# Designing a nanobody against a RelE/ParE family toxin

The target is a type II toxin-antitoxin system RelE/ParE family toxin from the Chryseobacterium group.

Target sequence: MFQIEWSVTASKQRAIALEFWIEHNKSQTYSKKIFKESLRFEKLLVKNPFLGQITDFYEVRRVLILKNFSMYYKILNNLILIVAFRDNRRNPNNLEIDK

Starting nanobody, numbered sequentially along the chain: QVQLQESGGGLVQAGGSLRLSCAASERAFILNIMGWFRQGPGKEREFAAAINLYGGNTYYADSVKGRFTISRDNDKNTVYLQMNSLKPDDTAVYYCAATTIGNSRLGSIRSAYQYWGQGTQVTVSS

Predicted starting complex, target first:
Amino acid sequence: MFQIEWSVTASKQRAIALEFWIEHNKSQTYSKKIFKESLRFEKLLVKNPFLGQITDFYEVRRVLILKNFSMYYKILNNLILIVAFRDNRRNPNNLEIDK
Amino acid sequence: QVQLQESGGGLVQAGGSLRLSCAASERAFILNIMGWFRQGPGKEREFAAAINLYGGNTYYADSVKGRFTISRDNDKNTVYLQMNSLKPDDTAVYYCAATTIGNSRLGSIRSAYQYWGQGTQVTVSS
């Protein structure tokens, strides 16, 4: 049975994205939706670890969240490690992945 | 920004029980782990207990294990610390702490916590 963990980098990237959209929209609604979808995809990945699209990064896969965010992950034995979380509209070329 | 408000501290006799509460503000949904740290007179702030808000896993310092129980009510953005069989050595300021980091291995590590309450005093008399 797979377990989900988030890297420090991915956790911070998600938090930054959520805070940006709260401030930009002057509302928590969109950011709550982003967060809720990230949790839903954790459950989907536990059931289907290979669901995500293969990326150019070694052994890293990706799923899309609400069309505009990417959640990057590795499969390590019984662990799914979320290694990056990206707002595709704001940081399309600037991806940092924590090992 | 996330704000944390502790309540439920006070004076209690040794062997007694006390329940602490920590309410988080409206941004609480971004939090992954909440916990309690305590600082006794002349001591460093030390880990007591933590809970993963979405997975439900709990973690305890050896000094409180079996006596303290951490729990959550996500609808109220609140975590609780039920403290039973209290000892004079449990006397401390108890701080609520929270983090957006979703890594369970960091739950007992003070530097992983980004948000802190002001603290509530617990005094256990002999």

Every structure here, and every gain, loss or tie, is computed rather than measured.

## CDR1 and CDR3

What does R27->I do in the binder's CDR1?

Prediction: It comes out behind the starting design. R27 rests against the target's I22, so isoleucine might seem a natural partner, but the new complex cannot be modelled reliably. Arginine's reach or charge may matter here.

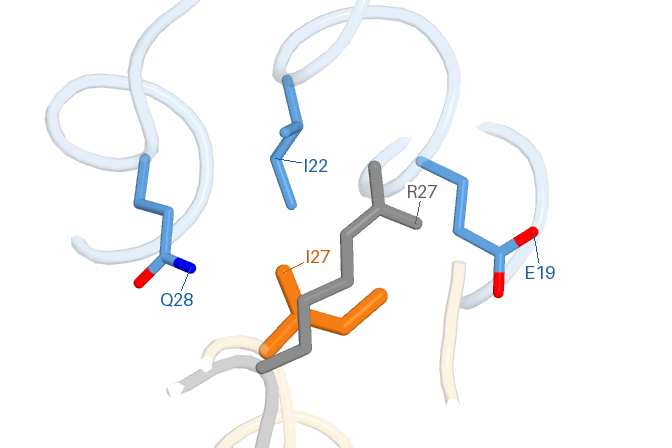
R27->I near target E19, I22 and Q28, with the old side chain gray, the new one orange and target residues blue. Throughout, dashed lines are the polar contacts of just the one model drawn; a bond that most other predictions lack is treated as absent in the text.

How does I101->Q fare in CDR3?

Prediction: This design is expected to bind far worse. I101 lies against the target's S11, while the glutamine version has no dependable placement. The spot may need a nonpolar side chain.

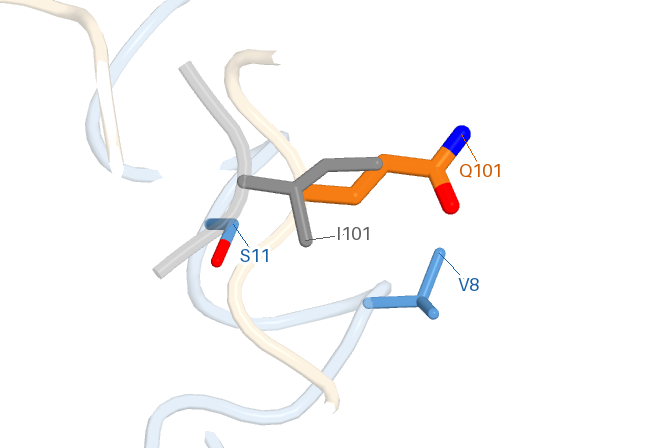
I101->Q with target V8 and S11.

What about N103->R, two positions along?

Prediction: It is a tie, and the starting design remains the current lead. N103 only grazes the target's E5 and W6. Arginine forms a salt bridge with E5 and touches W6, S7 and L81, but immobilizing a flexible, well-hydrated side chain may cost as much as it earns.

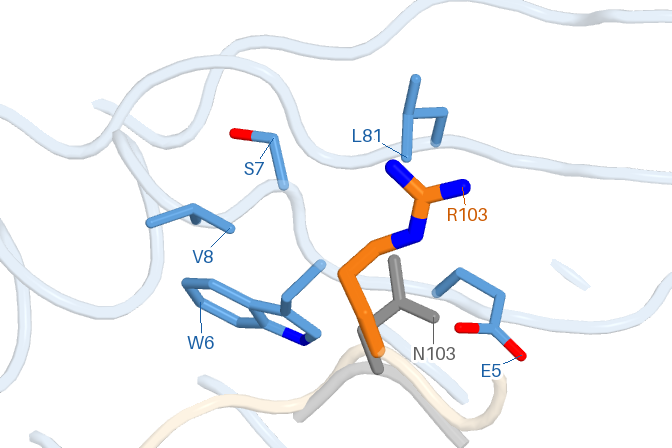
N103->R with target E5, W6, S7, V8 and L81.

## CDR2 and the hydrophobic patch

What follows from Y54->M in CDR2?

Prediction: The complex is strongly destabilized in the model. Y54 covers the target's F35 and L39, and with methionine the binder's placement is uncertain. A flexible chain may be a poor substitute for a broad ring.

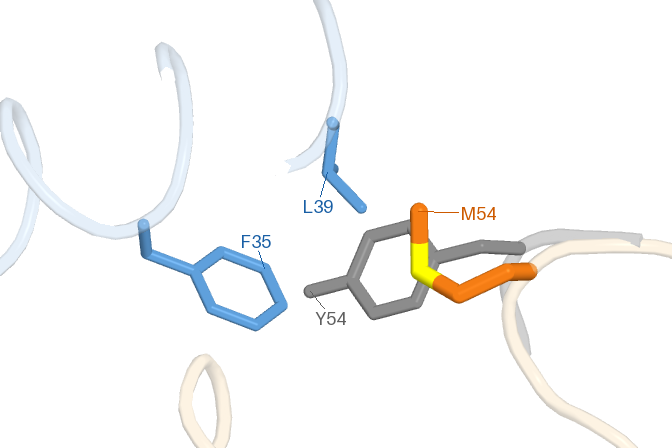
Y54->M with target F35 and L39.

And Y54->H?

Prediction: It falls behind the current lead, also without a trustworthy structure. Histidine has a ring, but a smaller, more polar one, presumably less suited to the target's F35 and L39.

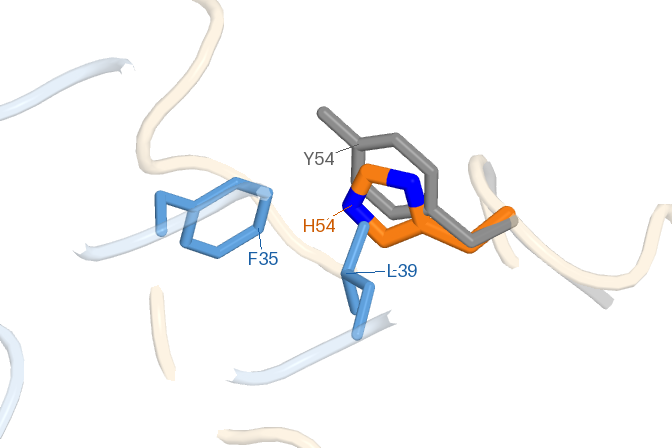
Y54->H with target F35 and L39.

## The helical face

How does the pair I30->M/T100->P, in CDR1 and CDR3, compare?

Prediction: This design comes out ahead and becomes the current lead. I30 touches only the target's L18, whereas the longer methionine extends across A15, L18 and E19. T100 sits against A15, while proline just brushes S11, R14 and A15. Wider coverage or a stiffer CDR3 could help, but neither replacement is tested alone.

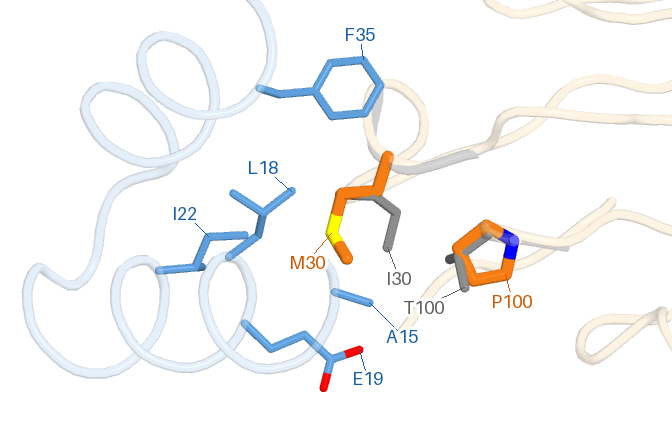
I30->M/T100->P with target A15, L18, E19, I22 and F35.

What happens when R27->T/Y54->L is added?

Prediction: Binding is expected to be much worse, and no reliable arrangement emerges. In the current lead, R27 touches the target's I22 and forms a salt bridge with E23, which threonine cannot do. Leucine also removes the ring over F35 and L39. Either replacement could be responsible.

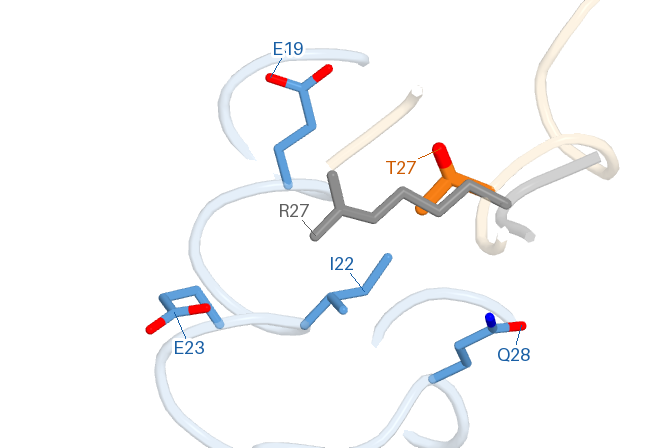
R27->T near target E19, I22, E23 and Q28.

Where does Y54->D land?

Prediction: It lands far behind, with its geometry unresolved. Aspartate puts a short, charged group where tyrosine covers the target's F35 and L39, and such a nonpolar surface probably cannot repay the loss of water around a charge.

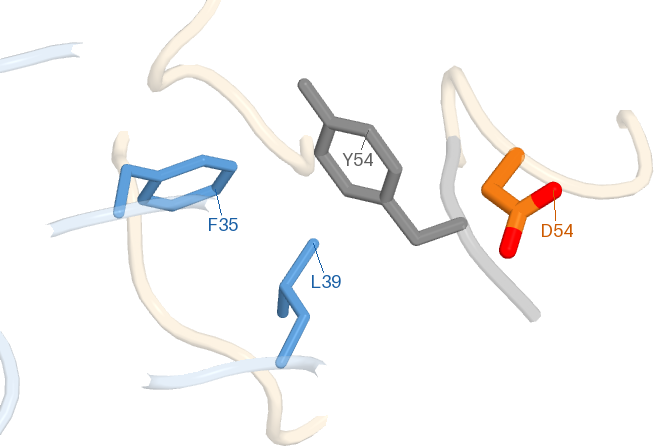
Y54->D with target F35 and L39.

## The strand edge and neighboring helices

What does N103->D do in CDR3?

Prediction: It sharply destabilizes the modelled complex. In the current lead, N103 hydrogen-bonds to the backbone of the target's W6. Aspartate instead brings negative charge close to E5, and repulsion is a likely cause. The binder also loses G102's backbone bond to W6 and F29's contact with I22.

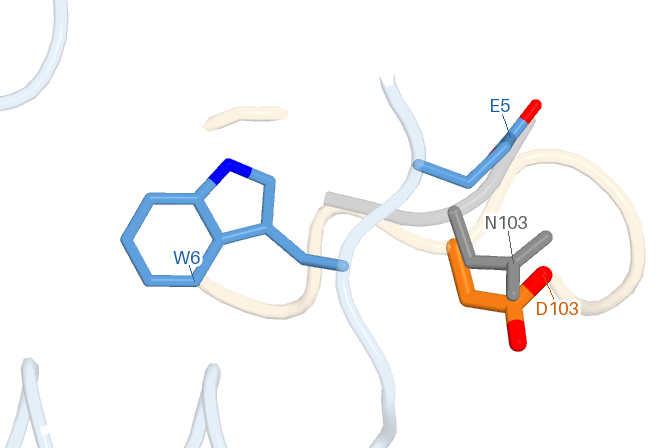
N103->D with target E5 and W6.

How does F29->I/N103->S fare?

Prediction: It trails by a wide margin and yields no credible structure. The binder's F29 nestles among target I22, Q28, S31, K32 and F35, while N103 bonds to the W6 backbone. Smaller side chains may fall short at either site.

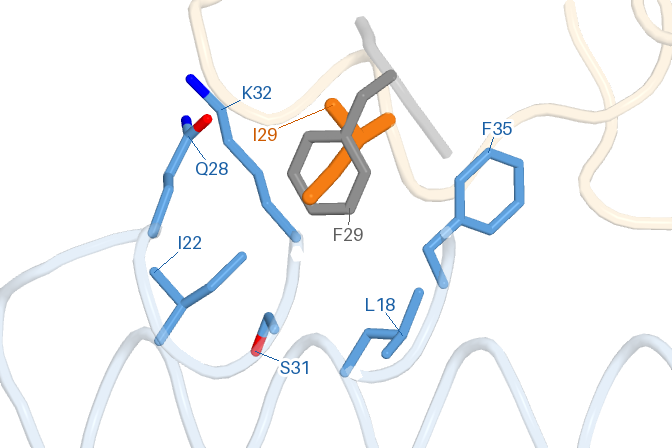
F29->I with target L18, I22, Q28, S31, K32 and F35.

What is the effect of Y54->F, which removes only a hydroxyl?

Prediction: It is expected to bind worse. The ring still lies on the target's F35 and L39. Elsewhere, the binder's I101 gains contact with V8 and N103 loses its bond to W6. The local contacts do not explain why the hydroxyl matters.

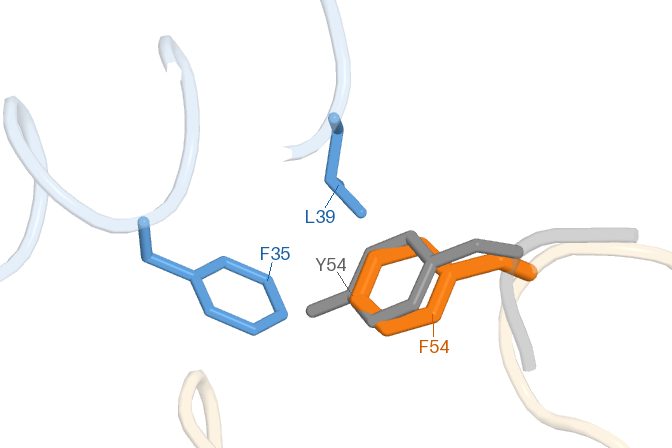
Y54->F with target F35 and L39.

What about G102->N in CDR3?

Prediction: This replacement stabilizes the modelled complex and is carried forward. Glycine pairs backbone to backbone with the target's W6, in a strand, and its backbone also bonds to S11. Asparagine preserves this pattern and adds packing against W6, which plausibly accounts for the gain.

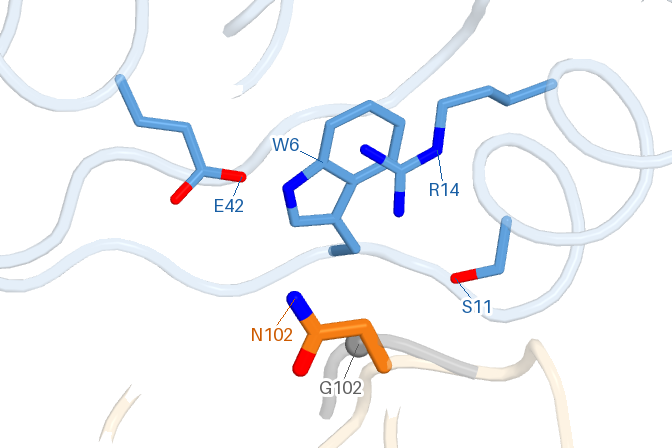
G102->N with target W6, S11, R14 and E42.

How does N103->Y compare with this current lead?

Prediction: It comes out well behind. Tyrosine leans on the target's V8 but gives up asparagine's hydrogen bond to the W6 backbone, apparently a poor exchange.

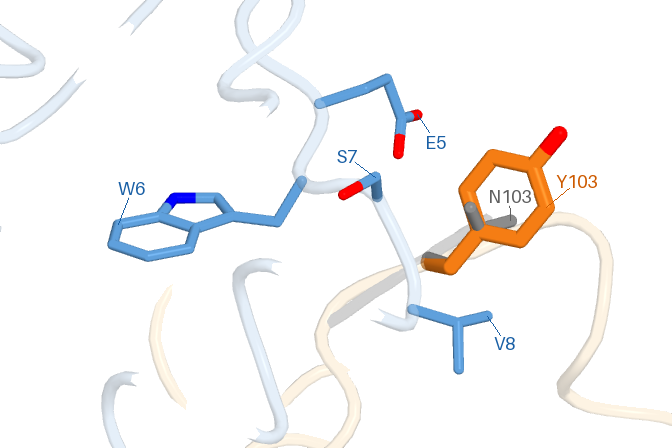
N103->Y with target E5, W6, S7 and V8.

What follows from R27->H/Y54->F?

Prediction: The model strongly disfavors this complex. R27 now forms salt bridges with the target's E19 and E23, while histidine, shorter and mostly uncharged, keeps only the contact with I22. Phenylalanine retains F35 but loses L39. Both sides give something up.

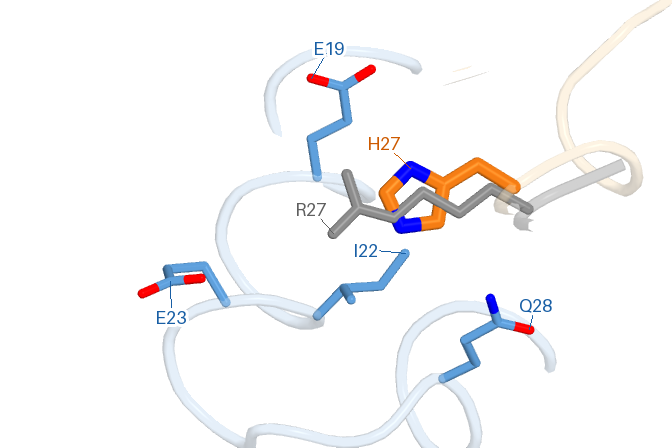
R27->H near target E19, I22, E23 and Q28.

And Y54->F alone, with N102 now in place?

Prediction: It is expected to bind far worse. Phenylalanine makes no consistent contact with the target, where tyrosine holds F35 and L39. This replacement is therefore costly even with the binder's R27 intact.

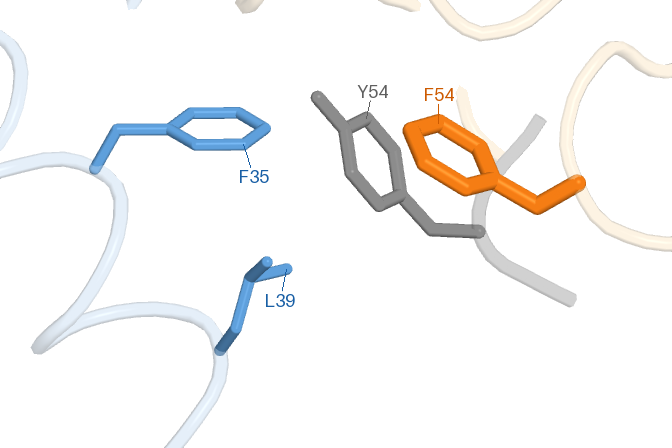
Y54->F beside target F35 and L39.

What does N102->Y/N103->M do?

Prediction: It drops far behind the current lead. Y102 touches the target's E5 and W6, bonds to the I4 backbone and keeps the S11 bond, but the backbone pairing with W6 disappears. M103 loses asparagine's W6 bond and finds no lasting partner. The binder's I101 gains target K12, while S104 loses its backbone bond to E5. New contacts seem unable to offset a disrupted strand edge.

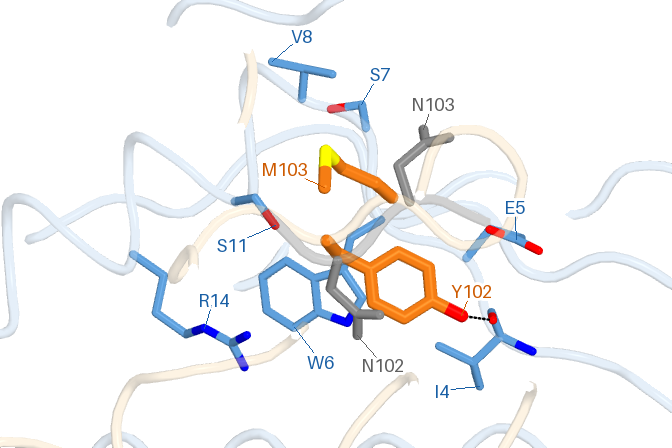
N102->Y/N103->M with target I4, E5, W6, S7, V8, S11 and R14.

## Packing along the helices

How does P100->I fare in CDR3?

Prediction: It is expected to bind better and takes over as the current lead. Proline here touches only the target's A15, while isoleucine spans S11, K12 and A15, probably covering the helix more fully. The binder's N32 also gains a hydrogen bond to target R14, although I101 leaves S11.

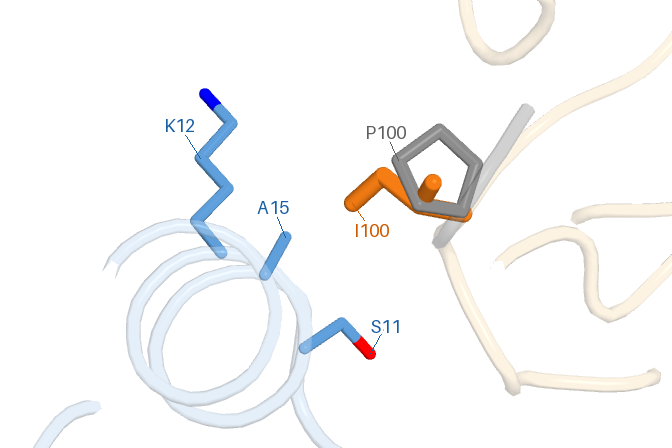
P100->I with target S11, K12 and A15.

What about M30->Y/I101->S?

Prediction: The modelled complex is greatly destabilized. Y30 keeps methionine's partners, adds the target's F35 and hydrogen-bonds to E19, but S101 gives up V8 and scarcely reaches S11. The binder's R105 gains a salt bridge with E5, and N102 bonds to the W6 backbone in place of its backbone-to-backbone pairing. R27 loses its bridge to E23, and N32 its bond to R14. The polar residue at 101 recalls I101->Q, but tyrosine's bulk could also contribute.

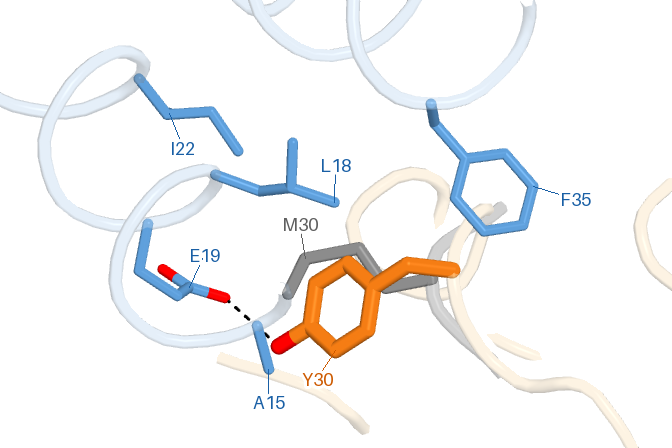
M30->Y with target A15, L18, E19, I22 and F35.

What happens with F29->G in CDR1?

Prediction: It comes out far behind. Glycine gives up the ring's contacts with target I22, Q28, S31 and K32, and only skims L18 and F35. The binder's M30 also loses E19 and I100 loses S11, suggesting that the ring helps seat the wider interface.

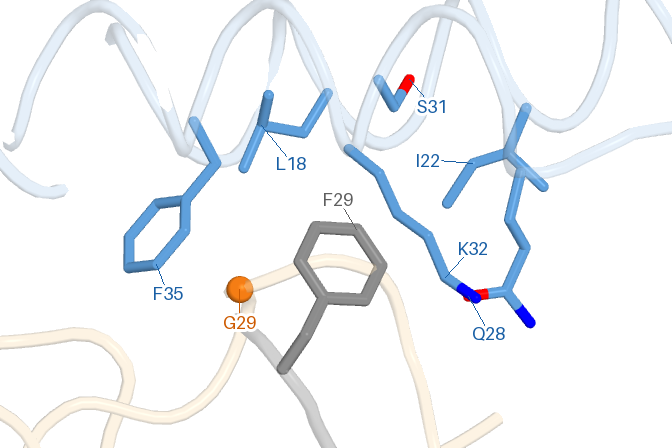
F29->G with target L18, I22, Q28, S31, K32 and F35.

## What this target wants

The best design overall carries I30->M/T100->I/G102->N. It is predicted to bind far better than the start, with a confidently modelled interface.

Its sequence: QVQLQESGGGLVQAGGSLRLSCAASERAFMLNIMGWFRQGPGKEREFAAAINLYGGNTYYADSVKGRFTISRDNDKNTVYLQMNSLKPDDTAVYYCAATIINNSRLGSIRSAYQYWGQGTQVTVSS

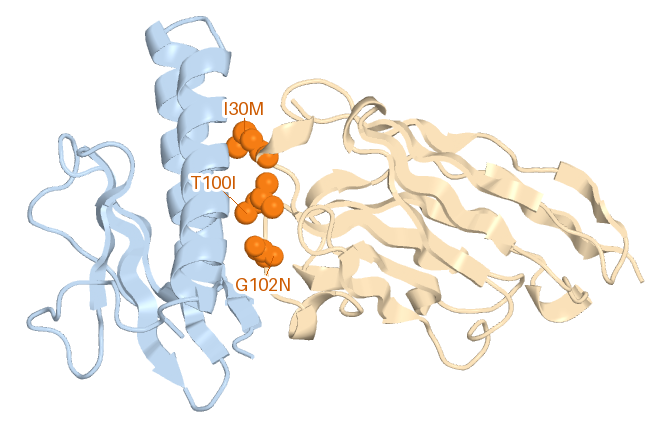
The whole final complex, with the target pale blue, the binder pale orange and side chains that differ from the start as orange spheres.

On the target's helices, the predictions favor an aromatic ring at binder position 29, between I22 and F35, and specifically tyrosine at 54, over F35 and L39. They favor nonpolar side chains at 100 and 101, against the stretch from V8 to A15. Methionine at 30 suits A15, L18 and E19, though its separate contribution is unknown, and arginine at 27 supplies a long positive side chain near E23.

At the target's strand, they favor asparagine at binder position 102, which packs against W6 while preserving the backbone pairing. S104 bonds to E5, and position 103 suits asparagine, with arginine a tie in the starting design.

The predictions argue against shrinking 29, replacing 27 or 54 with the residues tried, making 101 polar, and placing aspartate or tyrosine at 103. Added contacts appear to help most when the existing anchors stay in place.